Side-chain replacements in a minibinder against molybdopterin converting factor subunit 1

The target was molybdopterin converting factor subunit 1 from unclassified Betaproteobacteria, possibly a single domain of it.

Target sequence: MLHVRMFASIKELTNTEEEFFPYENIETVTDLKKNLSLRGHPWETVFGGGMVVKAAVNKQFVADDFELRDGDEVAFFPPVTGG

Starting minibinder: SSSEASSEAVEKLLELIKEMMKAVRAEIEDEEIREDLLTALQGLYIEVADEDGLDADDIQFLVDIMIKTLKGKDYPKVTKIFKKLAAVAKEVMQ

Structure prediction before any mutation:
Amino acid sequence: MLHVRMFASIKELTNTEEEFFPYENIETVTDLKKNLSLRGHPWETVFGGGMVVKAAVNKQFVADDFELRDGDEVAFFPPVTGG
Amino acid sequence: SSSEASSEAVEKLLELIKEMMKAVRAEIEDEEIREDLLTALQGLYIEVADEDGLDADDIQFLVDIMIKTLKGKDYPKVTKIFKKLAAVAKEVMQ
């Protein structure tokens, strides 16, 4: 299982604070985002490529090609507004 | 009185978050590190300001992200503010 957490507007848009996601056919953060986007709206709007979503794995921000392992904690954040 | 003391710590934390965001924008030239810290700080501000009550696990998670992001980096102004911020966050989580 992956422990998935949503912060800031990601939490509000998905109406989800956290969930456990099966670690099956997921290699990278990109794969996880794709699987979430396939749920349809609002997940497609957030994770489907039209919105920049930052990921932290085990409390460290990573690029989307970061390789996930079973048991990883993955947190999603929106971009910072302003400026 | 304990409720008022808790409210004072929360307001102090919110103020330190804003102060740190300003320092991050001024001191950190590395766009990736700057964006990472601002992202965590924005998340922390929203979490601390949430009227539904404070989630200590989420607050600690965000503080830990900033600890890891700053580890081994030389940003003296940001680090000084962050040490104060982390101490007040610990008070808020109690």
């Amino acid at each position: 299982m992956l422990h998935v957490r949503m912060f800031a507007s990601i939490k509000e848009l998905t109406n989800t604070e956290e969930e456990f996601f099966p670690y099956e056919n997921i290699e990278t953060v990109t794969d996880l985002k794709k699987n979430l986007s396939l749920r349809g709206h609002p997940w497609e709007t957030v994770f489907g490529g039209g919105m920049v979503v930052k990921a932290a794995v085990n409390k460290q921000f990573v690029a989307d090609d970061f390789e996930l392992r079973d048991g990883d904690e993955v947190a999603f954040f929106p971009p910072v507004t302003g400026g | 009185s304990s409720s008022e003391a808790s409210s004072e710590a929360v307001e102090k934390l919110l103020e330190l978050i804003k102060e740190m965001m300003k320092a991050v924008r001024a001191e950190i030239e590395d766009e990736e590190i700057r964006e990472d810290l601002l992202t965590a700080l924005q998340g922390l501000y929203i979490e601390v300001a949430d009227e539904d009550g404070l989630d200590a696990d989420d607050i600690q998670f965000l503080v830990d992200i900033m600890i890891k992001t700053l580890k081994g980096k030389d940003y003296p102004k940001v680090t000084k503010i962050f040490k104060k911020l982390a101490a007040v966050a610990k008070e808020v989580m109690q």

All structures and binding effects described here were predicted by computation, and none was measured.

Trial 1 made the binder replacements Glu35→Ala/Ile46→Leu/Asp58→Glu, and predicted affinity declined. Asp58, in the binder's third helix, had formed a salt bridge with the target's Arg5. The longer glutamate paired with the target's Lys11 instead and lay against its Glu17, a like charge, which may have been a poor exchange. Contacts at binder positions 35 and 46 were unchanged.

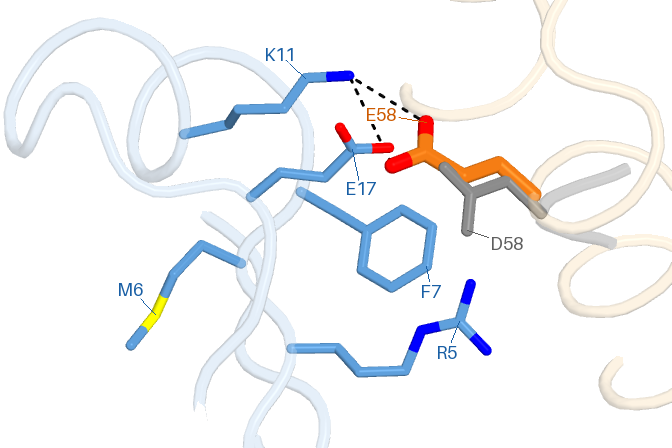
Asp58→Glu near the target's Arg5, Phe7, Lys11 and Glu17, with the old side chain gray, the new one orange and target residues blue. In every panel, a dashed line is a polar contact in that particular model; some don't hold up in repeat predictions, and the text doesn't count them.

In trial 2, Glu35→Tyr/Gln42→Thr/Asp58→Tyr, the computed change in binding was a decrease. Tyr58 lay against the target's Phe7, Ala8 and Phe77 but could not keep the salt bridge. In the second helix, Thr42 touched the target's Val80 without making glutamine's hydrogen bond to the Thr81 backbone, while Tyr35 remained peripheral. The binder shifted, and its Asp36 and Thr39 lost their hold on the target's Lys54.

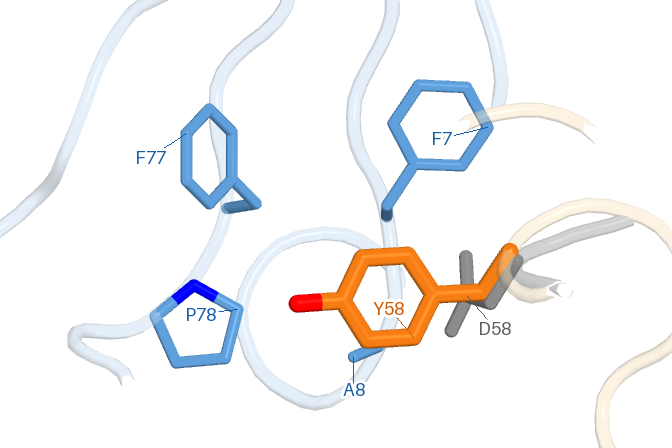
Asp58→Tyr near the target's Phe7, Ala8 and Phe77, with the old binder laid onto the new pose.

Trial 3, Asp36→Met/Ala40→Trp/Asp58→Tyr, ranked far below the best design so far for predicted binding. The salt bridges to the target's Lys54 and Arg5 both disappeared, and Met36 found no lasting partner. Trp40 reached the target's Phe61 and Val80, and Tyr58 its Phe7 and Phe77, but in a different pose. The added aromatic surface apparently could not make up for the original fit.

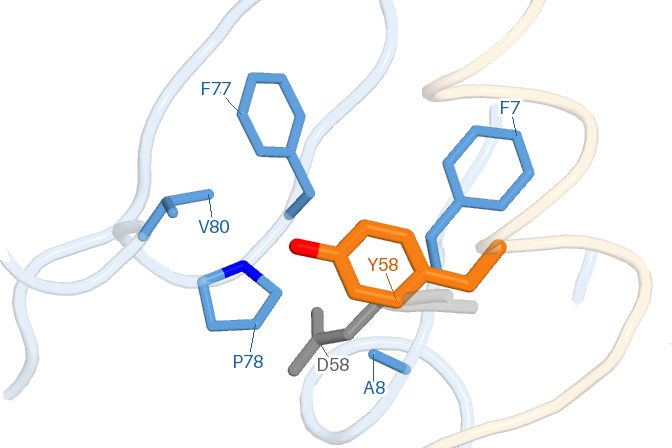
Asp58→Tyr near the target's Phe7, Phe77 and Pro78, with the old binder laid onto the new pose.

The variant in trial 4, Glu35→Tyr/Gln42→Trp/Asp58→Ile, was expected to bind less well. Tyr35 gained a hydrogen bond to the backbone of the target's Val80, but Trp42 gave up the one to Thr81 and made no stable contact. Ile58 still covered the target's Phe7, with no charge to offer Arg5. The lost polar interactions probably outweighed the gain.

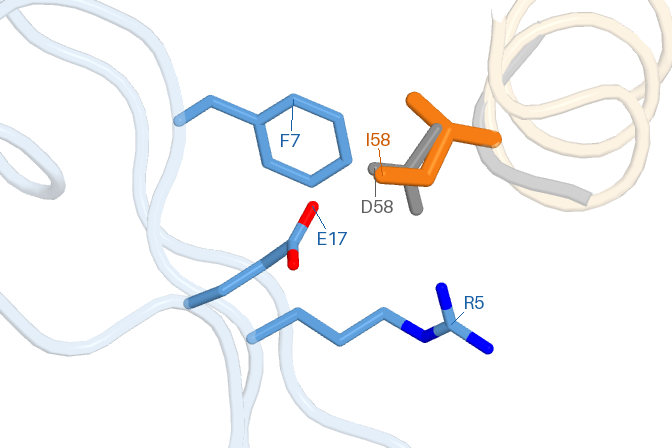
Asp58→Ile beside the target's Arg5, Phe7 and Glu17.

With Glu35→Asp/Gln42→Asn/Phe61→Lys in trial 5, predicted affinity fell steeply. The model could not place the binder reliably, so only the old contacts offered clues. The binder's Phe61, in the third helix, had rested on the target's Phe7 and Ala75, among Arg5, Lys59 and Glu73. Lysine would bring a positive charge to a partly nonpolar site flanked by basic residues, a plausible cause that was not tested alone.

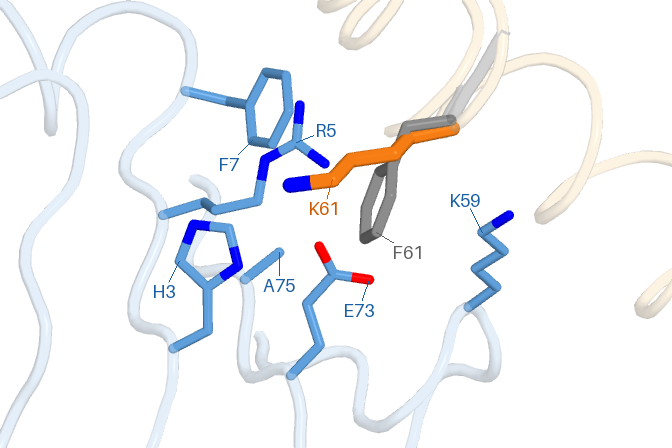
Phe61→Lys laid onto the earlier pose, near the target's Arg5, Phe7, Lys59 and Glu73.

For trial 6, Thr39→Glu/Ala40→Lys/Asp64→Gln, the computed change in binding was a large decrease. Again no dependable pose emerged. The binder's Thr39 had nestled against the target's Lys54, Phe61 and Phe77, and its Ala40 had grazed that same Phe61. Long, charged side chains would be costly to bury beside these rings. Gln64 also removed the charge that had paired with the target's Lys59.

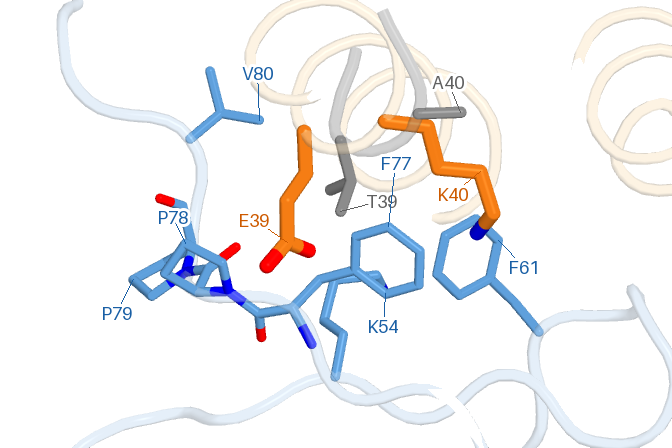
Thr39→Glu/Ala40→Lys laid onto the earlier pose, near the target's Lys54, Phe61 and Phe77.

Trial 7, Glu35→Asp/Asp36→Ala/Ile65→Leu, ranked lower for predicted binding than the best design so far. Ala36 still touched the target's Phe61, but the salt bridge to its Lys54 passed to the binder's Asp35. Leu65 kept isoleucine's contacts with the target's Lys59, Phe61 and Phe77. With so much preserved, the contacts gave no clear explanation, although Lys54 may have been better served from position 36.

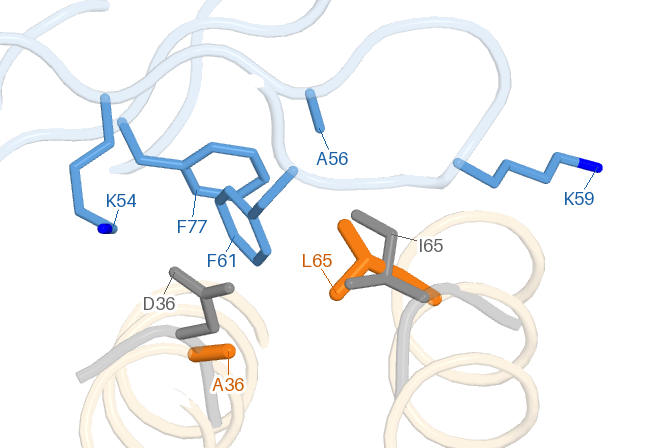
Ile65→Leu/Asp36→Ala near the target's Lys54, Lys59, Phe61 and Phe77.

The variant in trial 8, Asp36→Asn/Phe61→Leu/Lys68→Asn, was expected to bind better. Asn36 held the target's Lys54 through a hydrogen bond in place of the salt bridge. Leu61 stayed on the target's Arg5, Phe7 and Lys59 while leaving Glu73 and Ala75, and the backbone of the binder's Asp57 gained a hydrogen bond to Arg5. Asn68 bonded to the backbone of the target's Lys59, where lysine had bonded to that of Asn58. The smaller leucine may have let the helix settle, and removing a positive charge beside Lys59 may also have helped. All three replacements were carried forward as the best design so far.

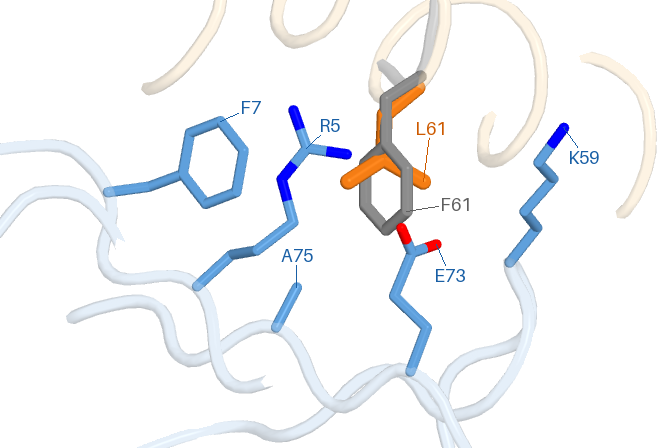
Phe61→Leu among the target's Arg5, Phe7, Lys59, Glu73 and Ala75.

Trial 9 introduced Asn36→Leu/Leu38→Trp/Gln42→Tyr, and predicted affinity dropped sharply. The binder's position became uncertain. Leucine could not repeat Asn36's hydrogen bond to the target's Lys54. The binder's Leu38 had leaned on the target's Val80, and its Gln42 had bonded to the backbone of Pro79 and Thr81, so the new rings may have crowded that loop.

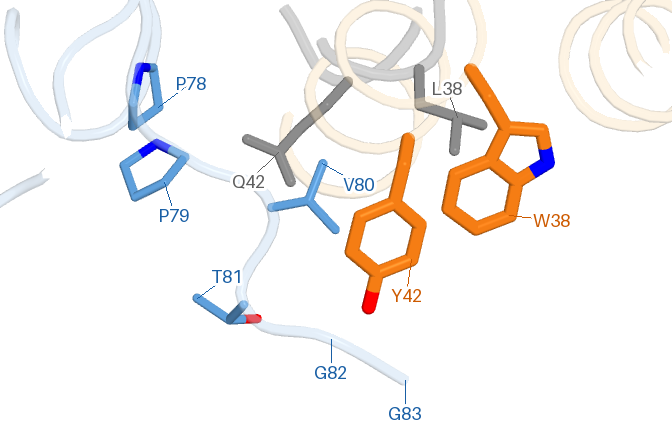
Gln42→Tyr/Leu38→Trp beside the target's Pro79, Val80 and Thr81.

In trial 10, Glu47→Lys/Leu61→Phe/Leu62→Asn, computed binding showed a large decrease. The charge reversal at 47 turned a salt bridge with the target's Lys11 into a likely repulsion. Leu62 had covered the target's Phe7 and Phe77, which the polar asparagine scarcely reached. The restored phenylalanine spread across more of the target, yet the binder's Asp57 lost its backbone bond to the target's Arg5.

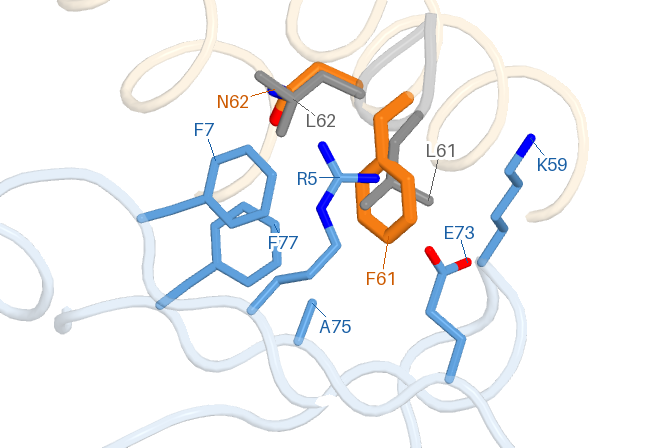
Leu61→Phe/Leu62→Asn near the target's Arg5, Phe7 and Phe77.

Against the best design so far, trial 11, Glu47→Asn/Asp58→Ala/Asp64→Leu, ranked lower for predicted binding. These replacements removed the salt bridges to the target's Lys11, Arg5 and Lys59, respectively. Ala58 and Leu64 kept nonpolar contact, while Asn47 made no lasting contact at all. The acidic residues probably mattered as a group, though their separate contributions could not be resolved.

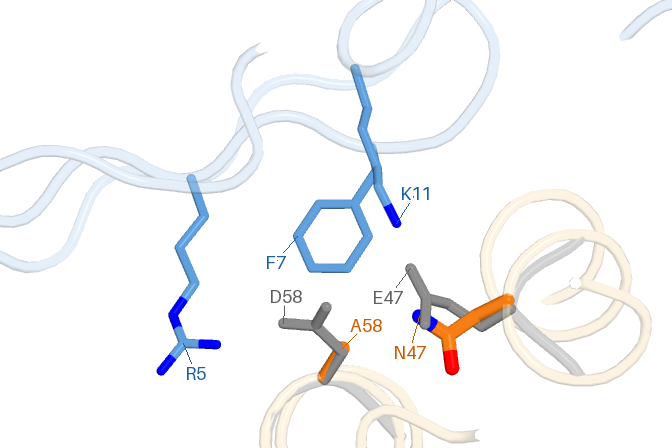
Asp58→Ala/Glu47→Asn near the target's Arg5, Phe7 and Lys11.

The variant in trial 12, Leu61→Met/Asp64→Glu/Ile65→Phe, was expected to bind much worse. Glu64 preserved the salt bridge to the target's Lys59. Met61 moved from that lysine toward the target's Glu73, and Phe65 added the target's Ala75 to isoleucine's partners. The binder's Asp57 again lost its bond to Arg5. Extra bulk may have displaced the helix slightly, but the contacts hardly explained so large a loss.

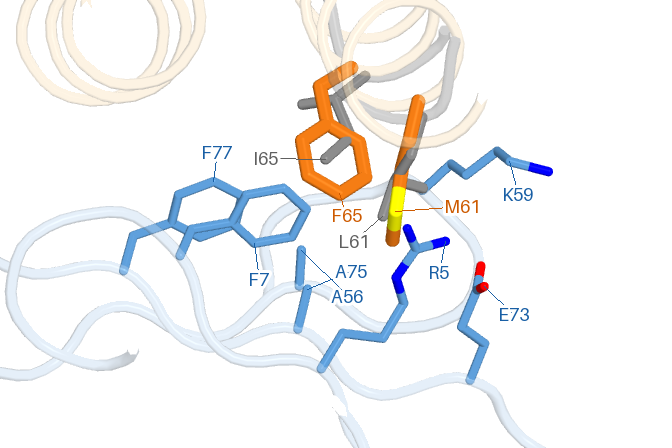
Ile65→Phe/Leu61→Met near the target's Phe7, Lys59, Ala75 and Phe77.

With Thr39→Leu/Asp64→Glu/Ile65→Trp in trial 13, predicted affinity declined greatly. No reliable complex was obtained. The binder's Thr39 and Ile65 had met the target's Phe61 and Phe77 from neighboring helices. Enlarging both may have overfilled this shared space, even with side chains hydrophobic enough to suit it.

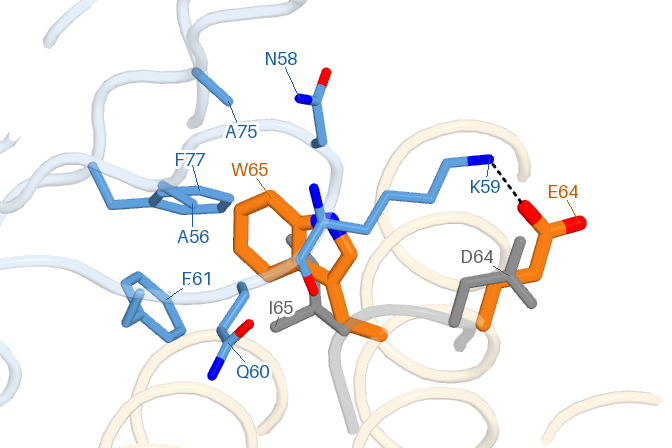
Ile65→Trp/Asp64→Glu near the target's Ala56, Lys59, Phe61 and Phe77.

For trial 14, Leu38→Tyr/Leu61→Phe/Leu62→Phe, the computed change in binding was a decrease. Tyr38 still met the target's Val80 and Phe62 its Phe7 and Phe77, so neither ring found a new partner. The phenylalanine at binder position 61 reached further, but Asp57's bond to the target's Arg5 vanished once more. Leucine seemed to fill these sites well enough already.

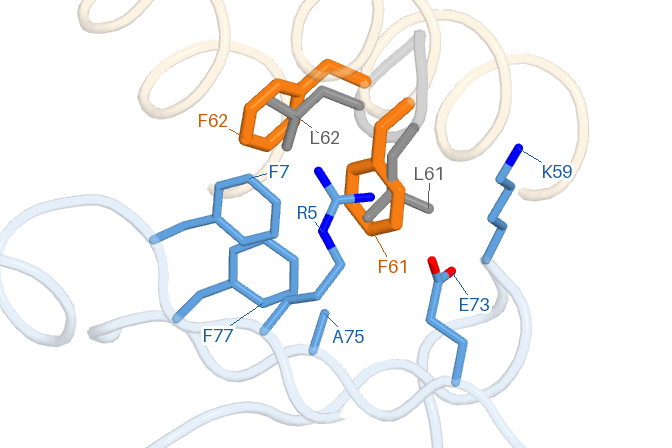
Leu61→Phe/Leu62→Phe near the target's Arg5, Phe7, Ala75 and Phe77.

Trial 15, Arg25→Tyr/Leu61→Phe/Leu62→Arg, ranked far beneath the best design so far for predicted binding. In the binder's first helix, Tyr25 lost arginine's hydrogen bond to the backbone of the target's Gly82. Arg62 left the target's Phe7 and set a charged side chain against Phe77, probably an unfavorable environment for it. Position 61 again broadened its contacts, while the binder's Leu38 and Thr39 lost theirs with the target's Val80 and Phe77, respectively.

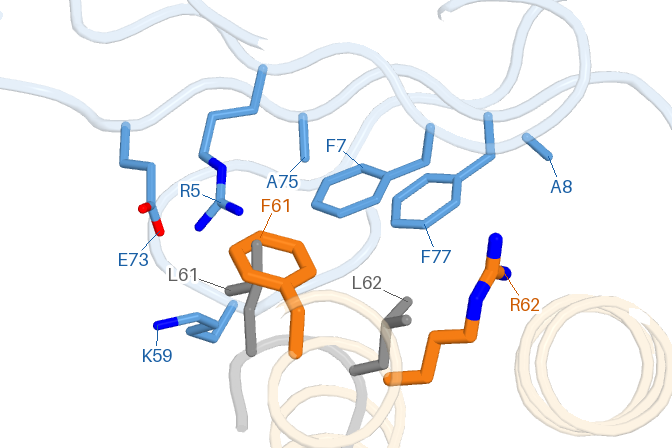
Leu61→Phe/Leu62→Arg near the target's Phe7, Ala8 and Phe77.

The variant in trial 16, Asp57→Lys/Asp64→Glu/Ile65→Leu, was expected to bind about equally well. Position 57 bonded to the target's Arg5 through its backbone, which may explain why it tolerated a charge reversal. Glu64 kept its salt bridge, and Leu65 kept isoleucine's contacts while adding the target's Gln60. This suggested that Glu64 had not been the main problem in trials 12 and 13. The replacements were not retained.

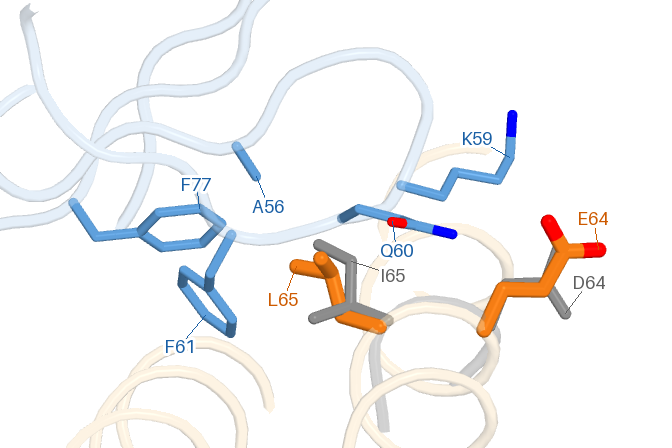
Ile65→Leu/Asp64→Glu near the target's Lys59, Gln60, Phe61 and Phe77.

Trial 17 made Lys12→Glu/Gly43→Ala/Thr69→Val, and predicted affinity improved. Gly43, in the second helix, had made no stable contact, whereas alanine's methyl group reached the target's Phe7 and Phe77. Alanine also generally stabilizes a helix more than glycine does. Val69 rested on the target's Phe61, which threonine had only brushed, and position 12 stayed clear of the target. Small nonpolar additions probably filled gaps without disturbing the fit, although no replacement was tested alone. All three were kept in the new best design so far.

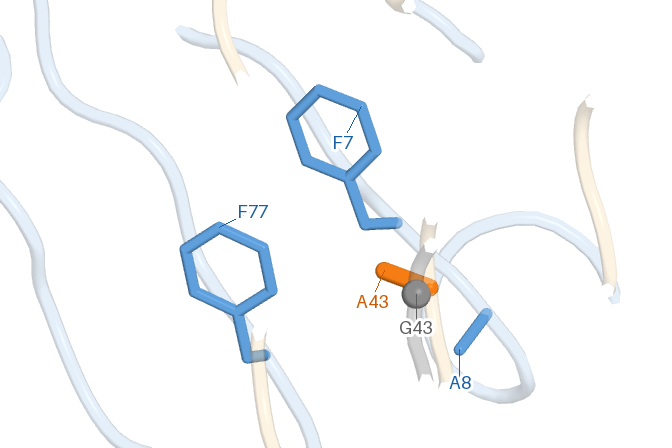
Gly43→Ala beside the target's Phe7, Ala8 and Phe77.

In trial 18, Gln42→Asn/Asp57→Ser/Ile65→Leu, computed binding was essentially unchanged. The shorter Asn42 lost the hydrogen bond to the target's Thr81. Ser57 kept its backbone bond to the target's Arg5 and added a side-chain one, and Leu65 extended to the target's Ala56 and Gln60. Gains and losses may have balanced, and the bond to Thr81 appeared dispensable in this setting. The variant was not carried forward.

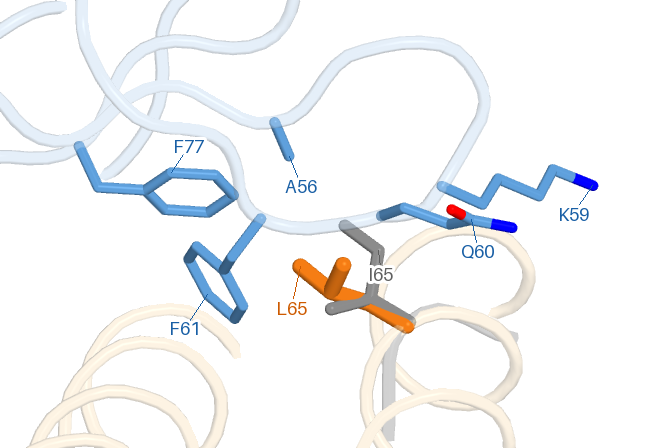
Ile65→Leu among the target's Ala56, Lys59, Gln60, Phe61 and Phe77.

The best design overall came from trial 17 and carried Lys12→Glu/Asp36→Asn/Gly43→Ala/Phe61→Leu/Lys68→Asn/Thr69→Val. It was predicted to bind better than the starting design, with a confidently modelled interface.

Final minibinder: SSSEASSEAVEELLELIKEMMKAVRAEIEDEEIRENLLTALQALYIEVADEDGLDADDIQLLVDIMINVLKGKDYPKVTKIFKKLAAVAKEVMQ

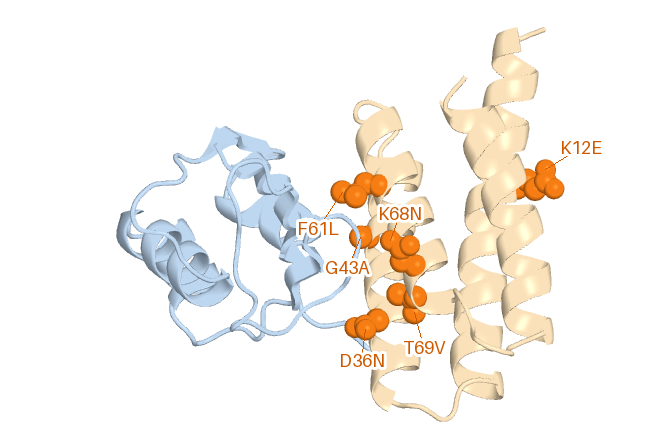
The final complex, with the target pale blue, the binder pale orange and side chains that differ from the start as orange spheres.

The predictions favored covering the target's Phe7, Phe61 and Phe77 with small or medium side chains from the binder's second and third helices: Thr39, Ala43, Leu61, Leu62, Val69, and isoleucine or leucine at 65. The binder's Leu38 and Ile46 extended that cover to the target's Val80 and Ala8. Around this center, they favored acidic binder residues at 47, 58 and 64, facing the target's Lys11, Arg5 and Lys59, with aspartate preferred at 58. Hydrogen bonds from the binder's Asn36 to the target's Lys54, and from Asn68 and Gln42 to the target backbone, completed the edge. Position 57, acting mainly through its backbone, tolerated varied side chains.

The predictions disfavored variants that put new aromatic bulk into the interface, placed charges against the target's phenylalanines, made binder position 36 nonpolar or stripped away the acidic partners of the target's basic residues. Because replacements always came in groups, these preferences were inferences from recurring patterns. Together they favored a close fit of modest side chains, ringed by complementary polar groups.